# Mutating a minibinder against the Aspergillus phosphatidylglycerol/phosphatidylinositol transfer protein

The surface covered by the binder, on the phosphatidylglycerol/phosphatidylinositol transfer protein of Aspergillus, consisted mainly of strands bearing aromatic and charged side chains, together with a neighbouring loop. The 65-residue minibinder met it chiefly with its first helix and third strand. All structures and binding effects described here were computed, and none was measured.

Target sequence: MFFTTASLLWLSHLFTHLAWGQARQFDMQLEDLRIFGHSDYFDNAYGELEMNDDDQLVANVRFEIRQNLDDLCNVRFKAYRLRNGEYLEFYERQAVSLCDFVEQNQIILTDLAQYGNLPSHCPYTPKDIQINGYRLDPKVFPDDLSSMDVKADTVISCKSDNGENVEALKIFAKIRIVDIA

Starting binder sequence: MESNEYDAIIKKDGNTFTIILTFKKTGRIQVYEYDLNDREDIDLLKWFVLFHPGLKERVEEVLKQ

The two are predicted to dock like this:
């Protein structure tokens, strides 16, 4: 009967998603976004939060790149969660080549690219980059997360022409996970 | 999946789930230990997989053991 075949297909599909699935029982709220660009690398770099027409908080981001961001750059990422009034580190990504980081994180970068003109591949050459109306999509995050307050710190450091390490870009974000089930 | 940056060891001993990253260029070792009976640790393991999508299948396979 037609329900038997459809039921098997739905059950098989559901099992695939439930392994580390796409079913979401929470919402993601970007509560703070701070961006700092070094003047050697950016003519301007900022981010702001605004309420969109659907009453959702979204991010608008601008990078006016002045110098190449390439394999002379590395990325350090840290994540913290709030526990008993204190943010405790729970993850650190070691300083990794910027271009390797870009290639390893294509899911997130492809999602971001839908909101503007962020190039999907390294190197980033001088260009006015805009990301407008970006909202965290719960589908790119693990399913079945408990409520949590998270801070994420990203630092891109580059080796300048004179050999000095420069913190070219710093991005600080605060995210609230809200259980809606 | 092991990357150009590190080798990964993923193991489970009872309810203790361990991920060991050895970074190839520096020899630095990072150890992540999760109690599978602890809800917060399960959430943190899910965050680890988000930050290491290339390890997702290996983590899932070891969890089933």
């Amino acid at each position: 009967m037609f329900f038997t075949t459809a039921s098997l297909l739905w059950l098989s599909h559901l099992f695939t998603h439930l392994a580390w699935g796409q079913a979401r029982q929470f919402d993601m709220q970007l509560e703070d976004l701070r961006i700092f660009g070094h003047s050697d690398y950016f003519d301007n770099a900022y981010g702001e939060l605004e309420m969109n027409d659907d009453d959702q908080l979204v991010a608008n981001v601008r990078f006016e790149i002045r110098q190449n961001l390439d394999d002379l750059c590395n990325v350090r990422f840290k994540a913290y969660r709030l526990r008993n009034g204190e943010y405790l580190e729970f993850y650190e990504r070691q300083a990794v080549s910027l271009c390797d980081f870009v290639e390893q994180n294509q899911i997130i970068l492809t999602d971001l690219a839908q909101y503007g003109n962020l190039p999907s591949h390294c190197p980033y050459t001088p260009k006015d980059i805009q990301i407008n109306g970006y909202r965290l999509d719960p589908k790119v995050f693990p399913d079945d997360l408990s409520s949590m307050d998270v801070k994420a710190d990203t630092v891109i450091s580059c080796k300048s022409d004179n050999g000095e390490n420069v913190e070219a870009l710093k991005i600080f974000a605060k995210i609230r996970i809200v259980d809606i089930a | 999946m092991e990357s150009n940056e590190y080798d990964a060891i993923i193991k489970k001993d009872g309810n203790t789930f361990t991920i060991i990253l050895t970074f190839k260029k520096t020899g630095r070792i990072q150890v992540y230990e999760y109690d599978l009976n602890d809800r917060e640790d399960i959430d943190l393991l899910k965050w680890f997989v988000l930050f290491h999508p290339g390890l997702k299948e290996r983590v899932e396979e070891v969890l089933k053991q």

In the starting model, the binder's helix laid L44, W47, F48, L50 and F51 against a hydrophobic patch that included target F77, F90, Y91, F141 and L145. Binder D43 and K46 hydrogen-bonded to the target loop spanning D143 to S146, and binder Q30 and Y32 to the backbone of target E92. Salt bridges joined binder E5 to target R93, and binder E40 to target R81 and R83. In each round, mutations chosen by a script were applied to the best design so far, the incumbent, and the variant was compared with it.

## Round 1: F48M/K56D

The F48M/K56D variant was predicted to bind worse than the starting design. Methionine at binder position 48 still lay against target Y91, while position 56, in the second helix, had no persistent partner as either lysine or aspartate. The binder shifted, its E5 gaining a hydrogen bond to target Q104 and its K25 a salt bridge to target D100. These contacts did not explain the decline, and the starting design remained the incumbent.

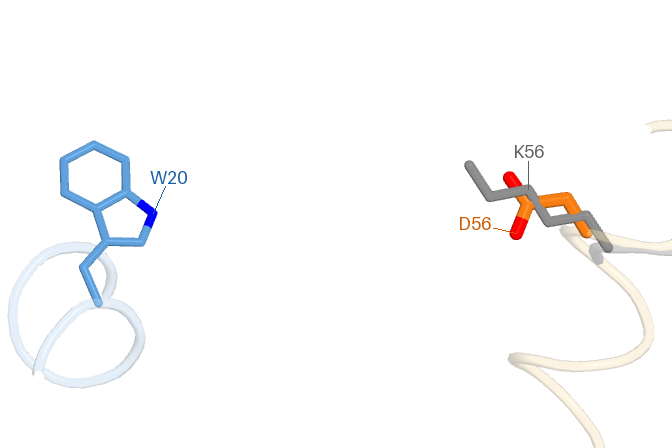
The K56D site near target W20, with the old side chain in gray, the new one in orange and the target in blue. Each close-up shows one of several predicted models, with close polar atoms joined by dashes; the discussion ignores those that don't recur across predictions.

## Round 2: W47F/L50F

With W47F/L50F, both in the first helix, predicted binding was improved. The smaller ring at binder position 47 kept target F90, L145 and I177, gave up F141, M148 and V150, and reached P142. Binder F50 covered target F141 and P142, as leucine had. Elsewhere, binder E5 gained a hydrogen bond to target Q104, and binder R28 stopped resting against target Q94.

Aromatic rings stack well on proline and phenylalanine, so the redistributed bulk may have suited this patch, although neither mutation was tested alone. Both were carried forward.

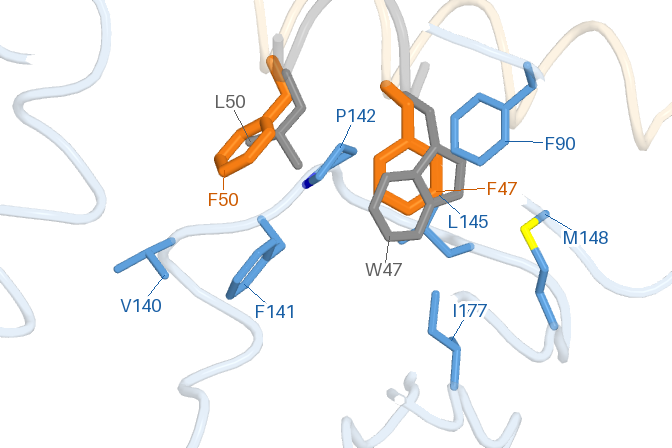
W47F/L50F among target F90, F141, P142, L145, M148 and I177.

## Round 3: R39V/F51L

R39V/F51L underperformed the new incumbent in silico. Binder R39, in the first helix, had hydrogen-bonded to target S146 and the backbone of D144, despite lying near the like charge of target R24. Valine, with no polar side-chain group, only grazed S146. Binder L51 retained the phenylalanine's partners, target F77 and Y91, and binder R28 settled back against target Q94. Either the lost hydrogen bonds or the smaller side chain at 51 could have been responsible, and neither mutation was kept.

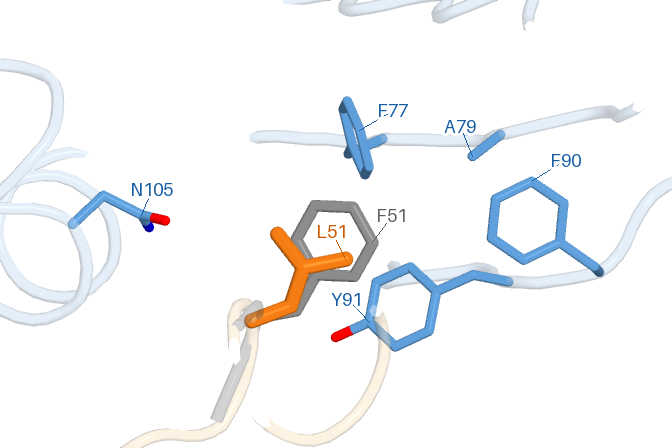
F51L with target F77, A79, F90, Y91 and N105.

## Round 4: R28L

R28L left predicted binding essentially unchanged. On the binder's third strand, a salt bridge from arginine to target E92 gave way to contact between leucine and target Q94. The bridge may have been worth little, as is common near solvent, or the new packing may have offset its loss. The incumbent kept R28.

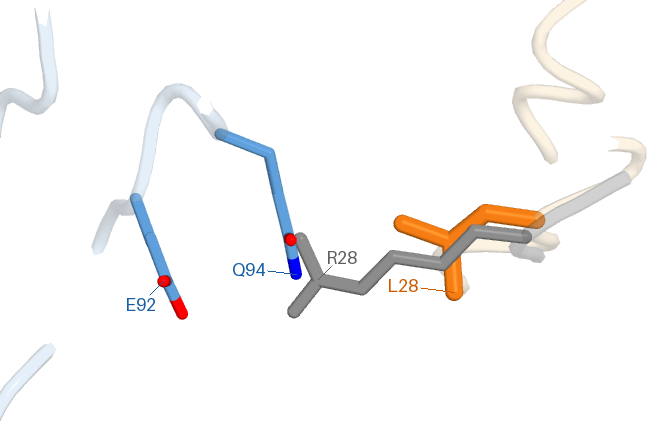
R28L beside target E92 and Q94.

## Round 5: F47D/F51A

The modelled interface deteriorated sharply under F47D/F51A. In the incumbent, binder F47 had sat against target F90, P142, L145 and I177, and binder F51 against target F77 and Y91. The variant could not be placed reliably on the target, so its contacts were unknown. Removing both rings and presenting a carboxylate to a nonpolar surface plausibly undid the hydrophobic centre of the interface. The pair was discarded.

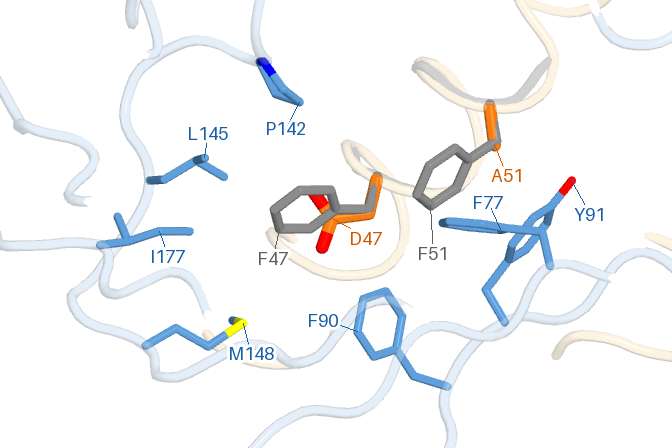
F47D/F51A laid onto the earlier design's pose, with target F77, F90, Y91, P142, L145 and I177.

## Round 6: E2N/P53A

E2N/P53A was predicted to bind about as well as the incumbent. Binder position 2, in the N-terminal loop, made no lasting contact before or after. Binder P53, in the second helix, had only brushed target Q104, and alanine lost that marginal contact. Both positions appeared peripheral, and the incumbent stood.

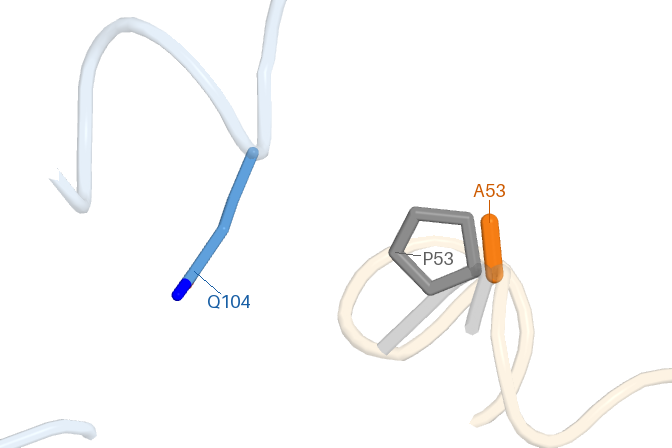
P53A and target Q104.

## Round 7: M1Y/F47A

After M1Y/F47A, predicted binding was greatly reduced. No dependable binding arrangement emerged for the variant. Binder M1 had been free of stable target contacts, whereas F47 had occupied the patch formed by target F90, P142, L145 and I177, which a methyl group could hardly fill. Loss of the ring was therefore the likelier cause, though it was not isolated. Neither mutation was retained.

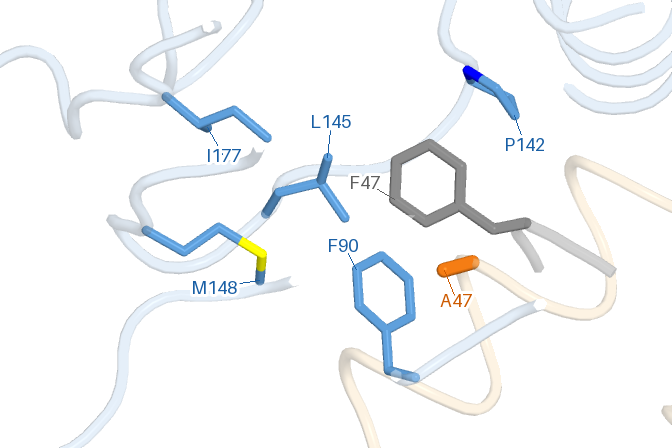
F47A amid target F90, P142, L145, M148 and I177.

## Round 8: Q30E/R39W

The Q30E/R39W variant was predicted to bind worse and was set aside. Binder position 30 only skimmed target E92 with either residue, but glutamate brought a like charge near it. Binder W39 leaned on target S146 without the arginine's hydrogen bonds to that residue and the D144 backbone, while binder R28 regained packing with target Q94. As in round 3, losing the polar contacts of R39 accompanied a decline, but a second mutation again clouded the attribution.

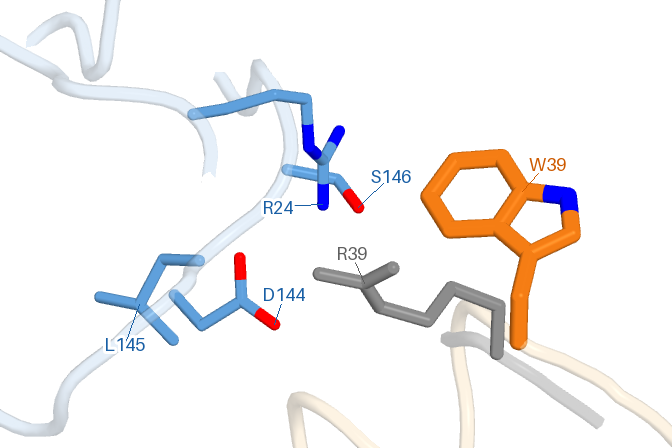
R39W with target R24, D144, L145 and S146.

## Round 9: Q30S/K46D

Q30S/K46D underperformed by a wide margin in silico. Binder K46 had stretched from the first helix across target P142 and L145 and hydrogen-bonded to the backbone of D143 and D144. Aspartate scarcely reached P142. Short and negatively charged, it was probably ill suited to backbone carbonyls in an acidic loop.

The binder also moved. Its S30 hydrogen-bonded to target E92, its F23 met the same residue, and its E5 gained contacts with target R93 and the Q94 backbone. However, binder E5 lost its hydrogen bond to target Q104, E40 its salt bridge to target R83, and F47 its contact with target I177. The incumbent was retained.

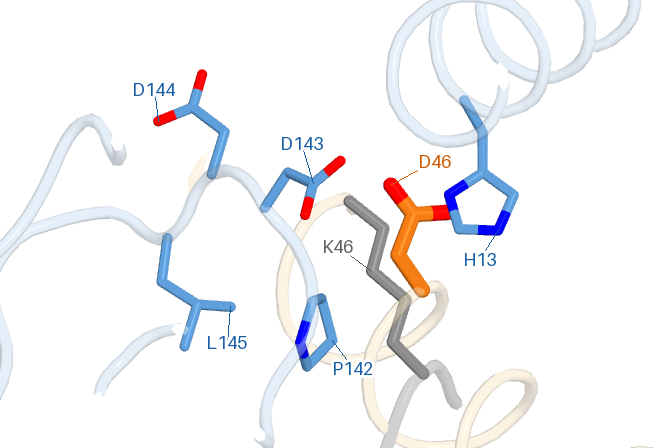
K46D alongside target H13, P142, D143, D144 and L145.

## Round 10: E5P/E40S

Predicted binding was reduced by E5P/E40S. Binder E5 had paired with target R93 and hydrogen-bonded to Q104, while binder E40 had bridged target R81 and R83. Proline and serine made only glancing contact with R93 and R81, respectively, although binder F47 picked up target M148. The loss of charge pairing with the target's arginines was a reasonable explanation, and both glutamates stayed.

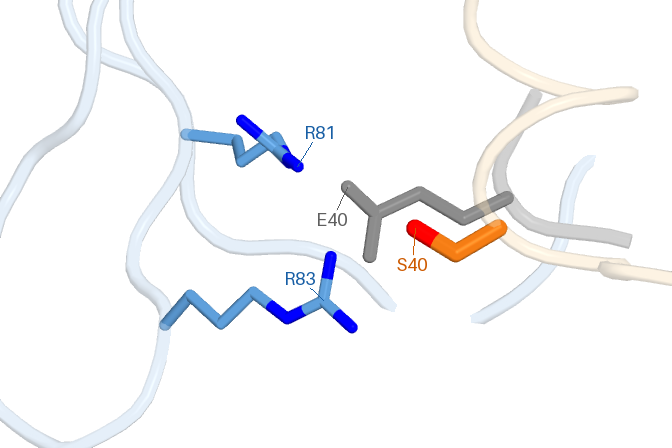
E40S facing target R81 and R83.

## Round 11: D43S

The single mutation D43S outperformed the incumbent in silico. Serine, in the binder's first helix, preserved the hydrogen bonds to the side chain and backbone of target S146 but shed the aspartate's contacts with target L145 and M148. Binder E5 also lost its hydrogen bond to target Q104. Since no contact was gained, the benefit may have come from removing a charge from nonpolar surroundings while still satisfying S146. D43S was carried forward.

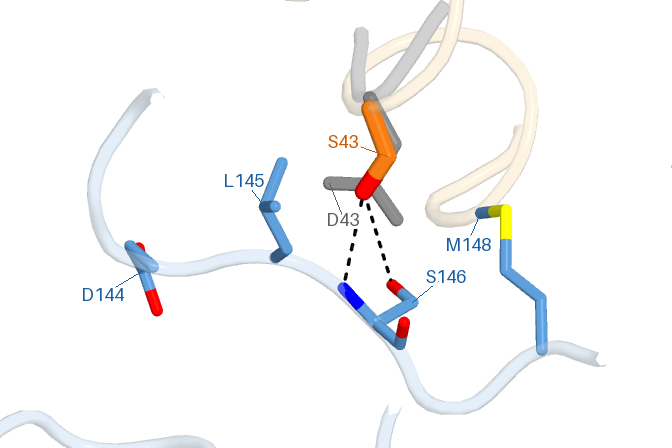
D43S with target D144, L145, S146 and M148.

## Round 12: Y32V/F50L

Y32V/F50L was predicted to bind far worse than the updated incumbent. From the third strand, binder Y32 had rested on target Y91 and hydrogen-bonded to the E92 backbone, whereas valine held no stable contact. Binder L50 kept target F141 and P142 but not I108, which F50 had by then reached. Binder Q30 also lost a hydrogen bond to target E92. Both smaller side chains probably left target surface uncovered, and the pair was rejected.

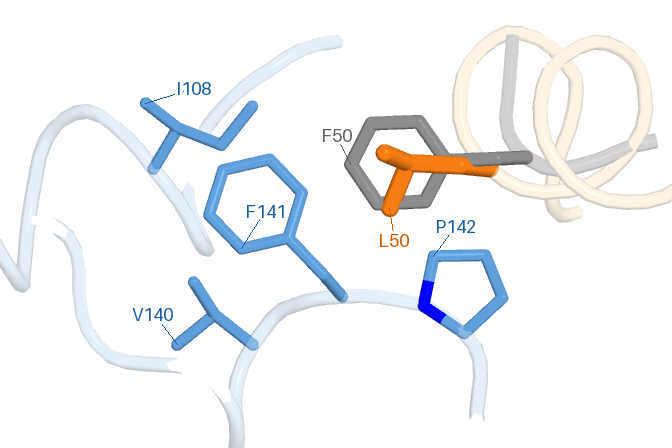
F50L against target I108, V140, F141 and P142.

## Round 13: E5P/F51Y

With E5P/F51Y, the modelled interface deteriorated severely. Proline at binder position 5 abolished the salt bridge to target R93, while binder Y51 contacted target F77 and Y91 just as phenylalanine had. The contacts alone did not account for so large a drop. Because E5P had accompanied a milder decline in round 10, burial of the tyrosine hydroxyl was a possible added cost, though the backgrounds differed. Neither mutation was adopted.

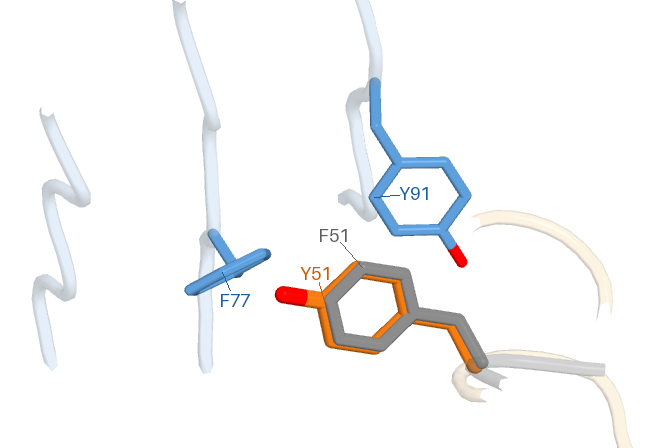
F51Y next to target F77 and Y91.

## Round 14: F23W/F48L

The modelled interface improved with F23W/F48L. On the binder's second strand, F23 had lacked a consistent partner, but the larger tryptophan reached target R93. Binder L48 maintained contact with target Y91, while binder Q30 and Y32 lost their hydrogen bonds to target E92. An indole offers arginine a favourable stacking surface, which may have outweighed those losses, although a better fit of leucine was also possible. Both mutations entered the incumbent.

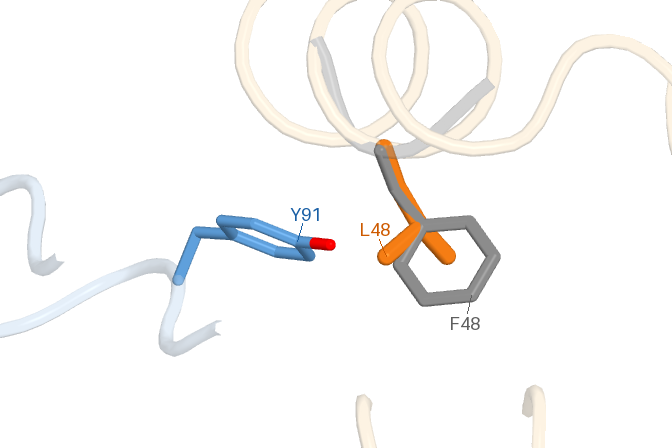
F48L beside target Y91.

## Round 15: E5H/Y32S

E5H/Y32S greatly reduced predicted binding. Binder E5 had formed a salt bridge with target R93 and a hydrogen bond with Q104, whereas histidine only grazed target D100 and Q104. Serine at binder position 32 lost the tyrosine's contact with target Y91. The result echoed earlier replacements at both positions without separating their effects, and the incumbent was unchanged.

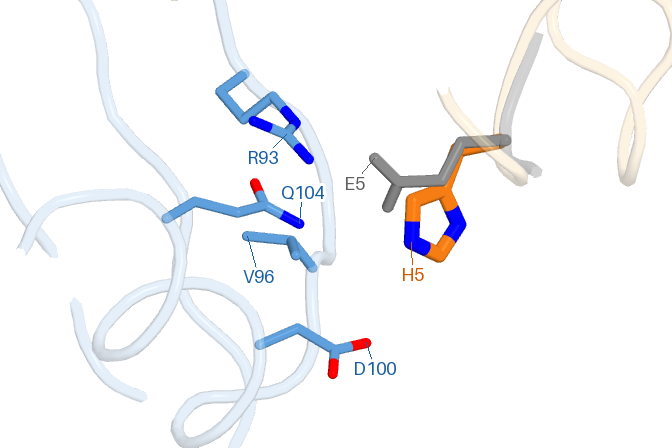
E5H near target R93, V96, D100 and Q104.

## Round 16: Y32M/S43P

Y32M/S43P heavily underperformed in silico and was not kept. Binder Y32 had lain against target Y91, and binder S43 had hydrogen-bonded to target S146, but the variant's position on the target was too uncertain to assign contacts. Proline lacks both a hydroxyl and a backbone amide hydrogen, so it may have removed those bonds and distorted the first helix. Loss of the ring at 32 may also have contributed.

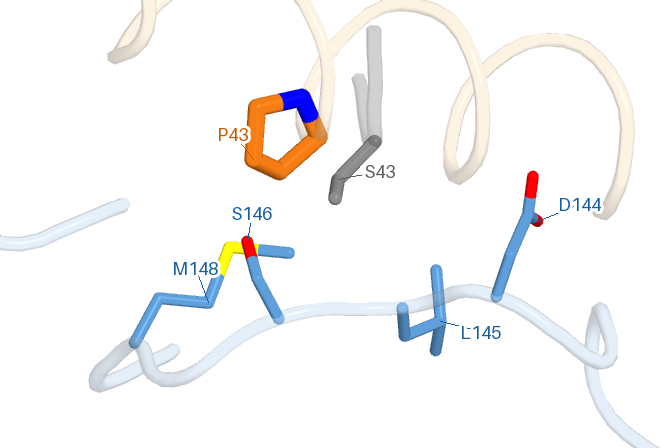
S43P with target D144, L145, S146 and M148.

## The final design: F23W/D43S/W47F/F48L/L50F

The best design was the incumbent established in round 14, which was predicted to bind far better than the starting design.

Final binder sequence: MESNEYDAIIKKDGNTFTIILTWKKTGRIQVYEYDLNDREDISLLKFLVFFHPGLKERVEEVLKQ

Its interface was modelled with confidence. Around the hydrophobic centre, binder D38 and D41 joined E40 in pairing with target R83, binder R39 formed a salt bridge with target D179, and binder R28 formed one with target E92.

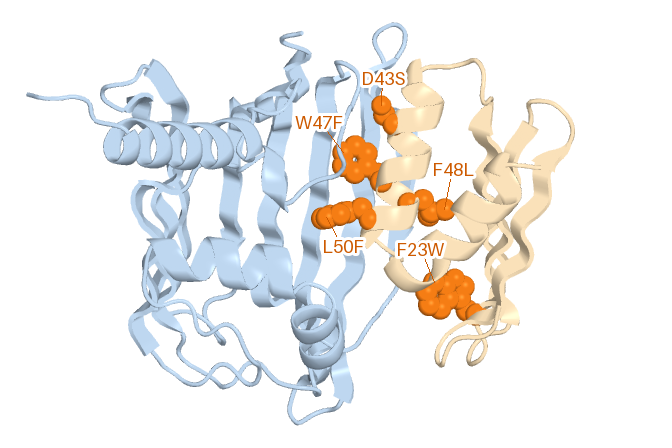
The final complex, with the target in pale blue, the binder in pale orange and side chains that differ from the start as orange spheres.

## What this target wants from a binder

The predictions favoured a helix with a largely aromatic face: phenylalanine at binder position 47 against target F90, P142, L145 and I177, at 50 against target I108, F141 and P142, and at 51 against target F77 and Y91. Binder Y32 and L48 further covered target Y91. At the target loop, the favoured residues were hydrogen-bond donors, namely a long, positive K46, a small, neutral S43 and probably R39. The target's arginines were best met by binder E5 and W23 at R93, and by binder E40 at R81 and R83.

The predictions disfavoured small or charged residues at binder position 47, leucine, alanine or tyrosine at 51, non-aromatic replacements at 32, aspartate at 46, proline at 43 and removal of the glutamates at 5 and 40. Positions 2, 28 and 53 tolerated the substitutions tried. Only the preference for serine over aspartate at 43 was isolated by a single mutation, and the other preferences were inferred from paired mutations and their modelled contacts.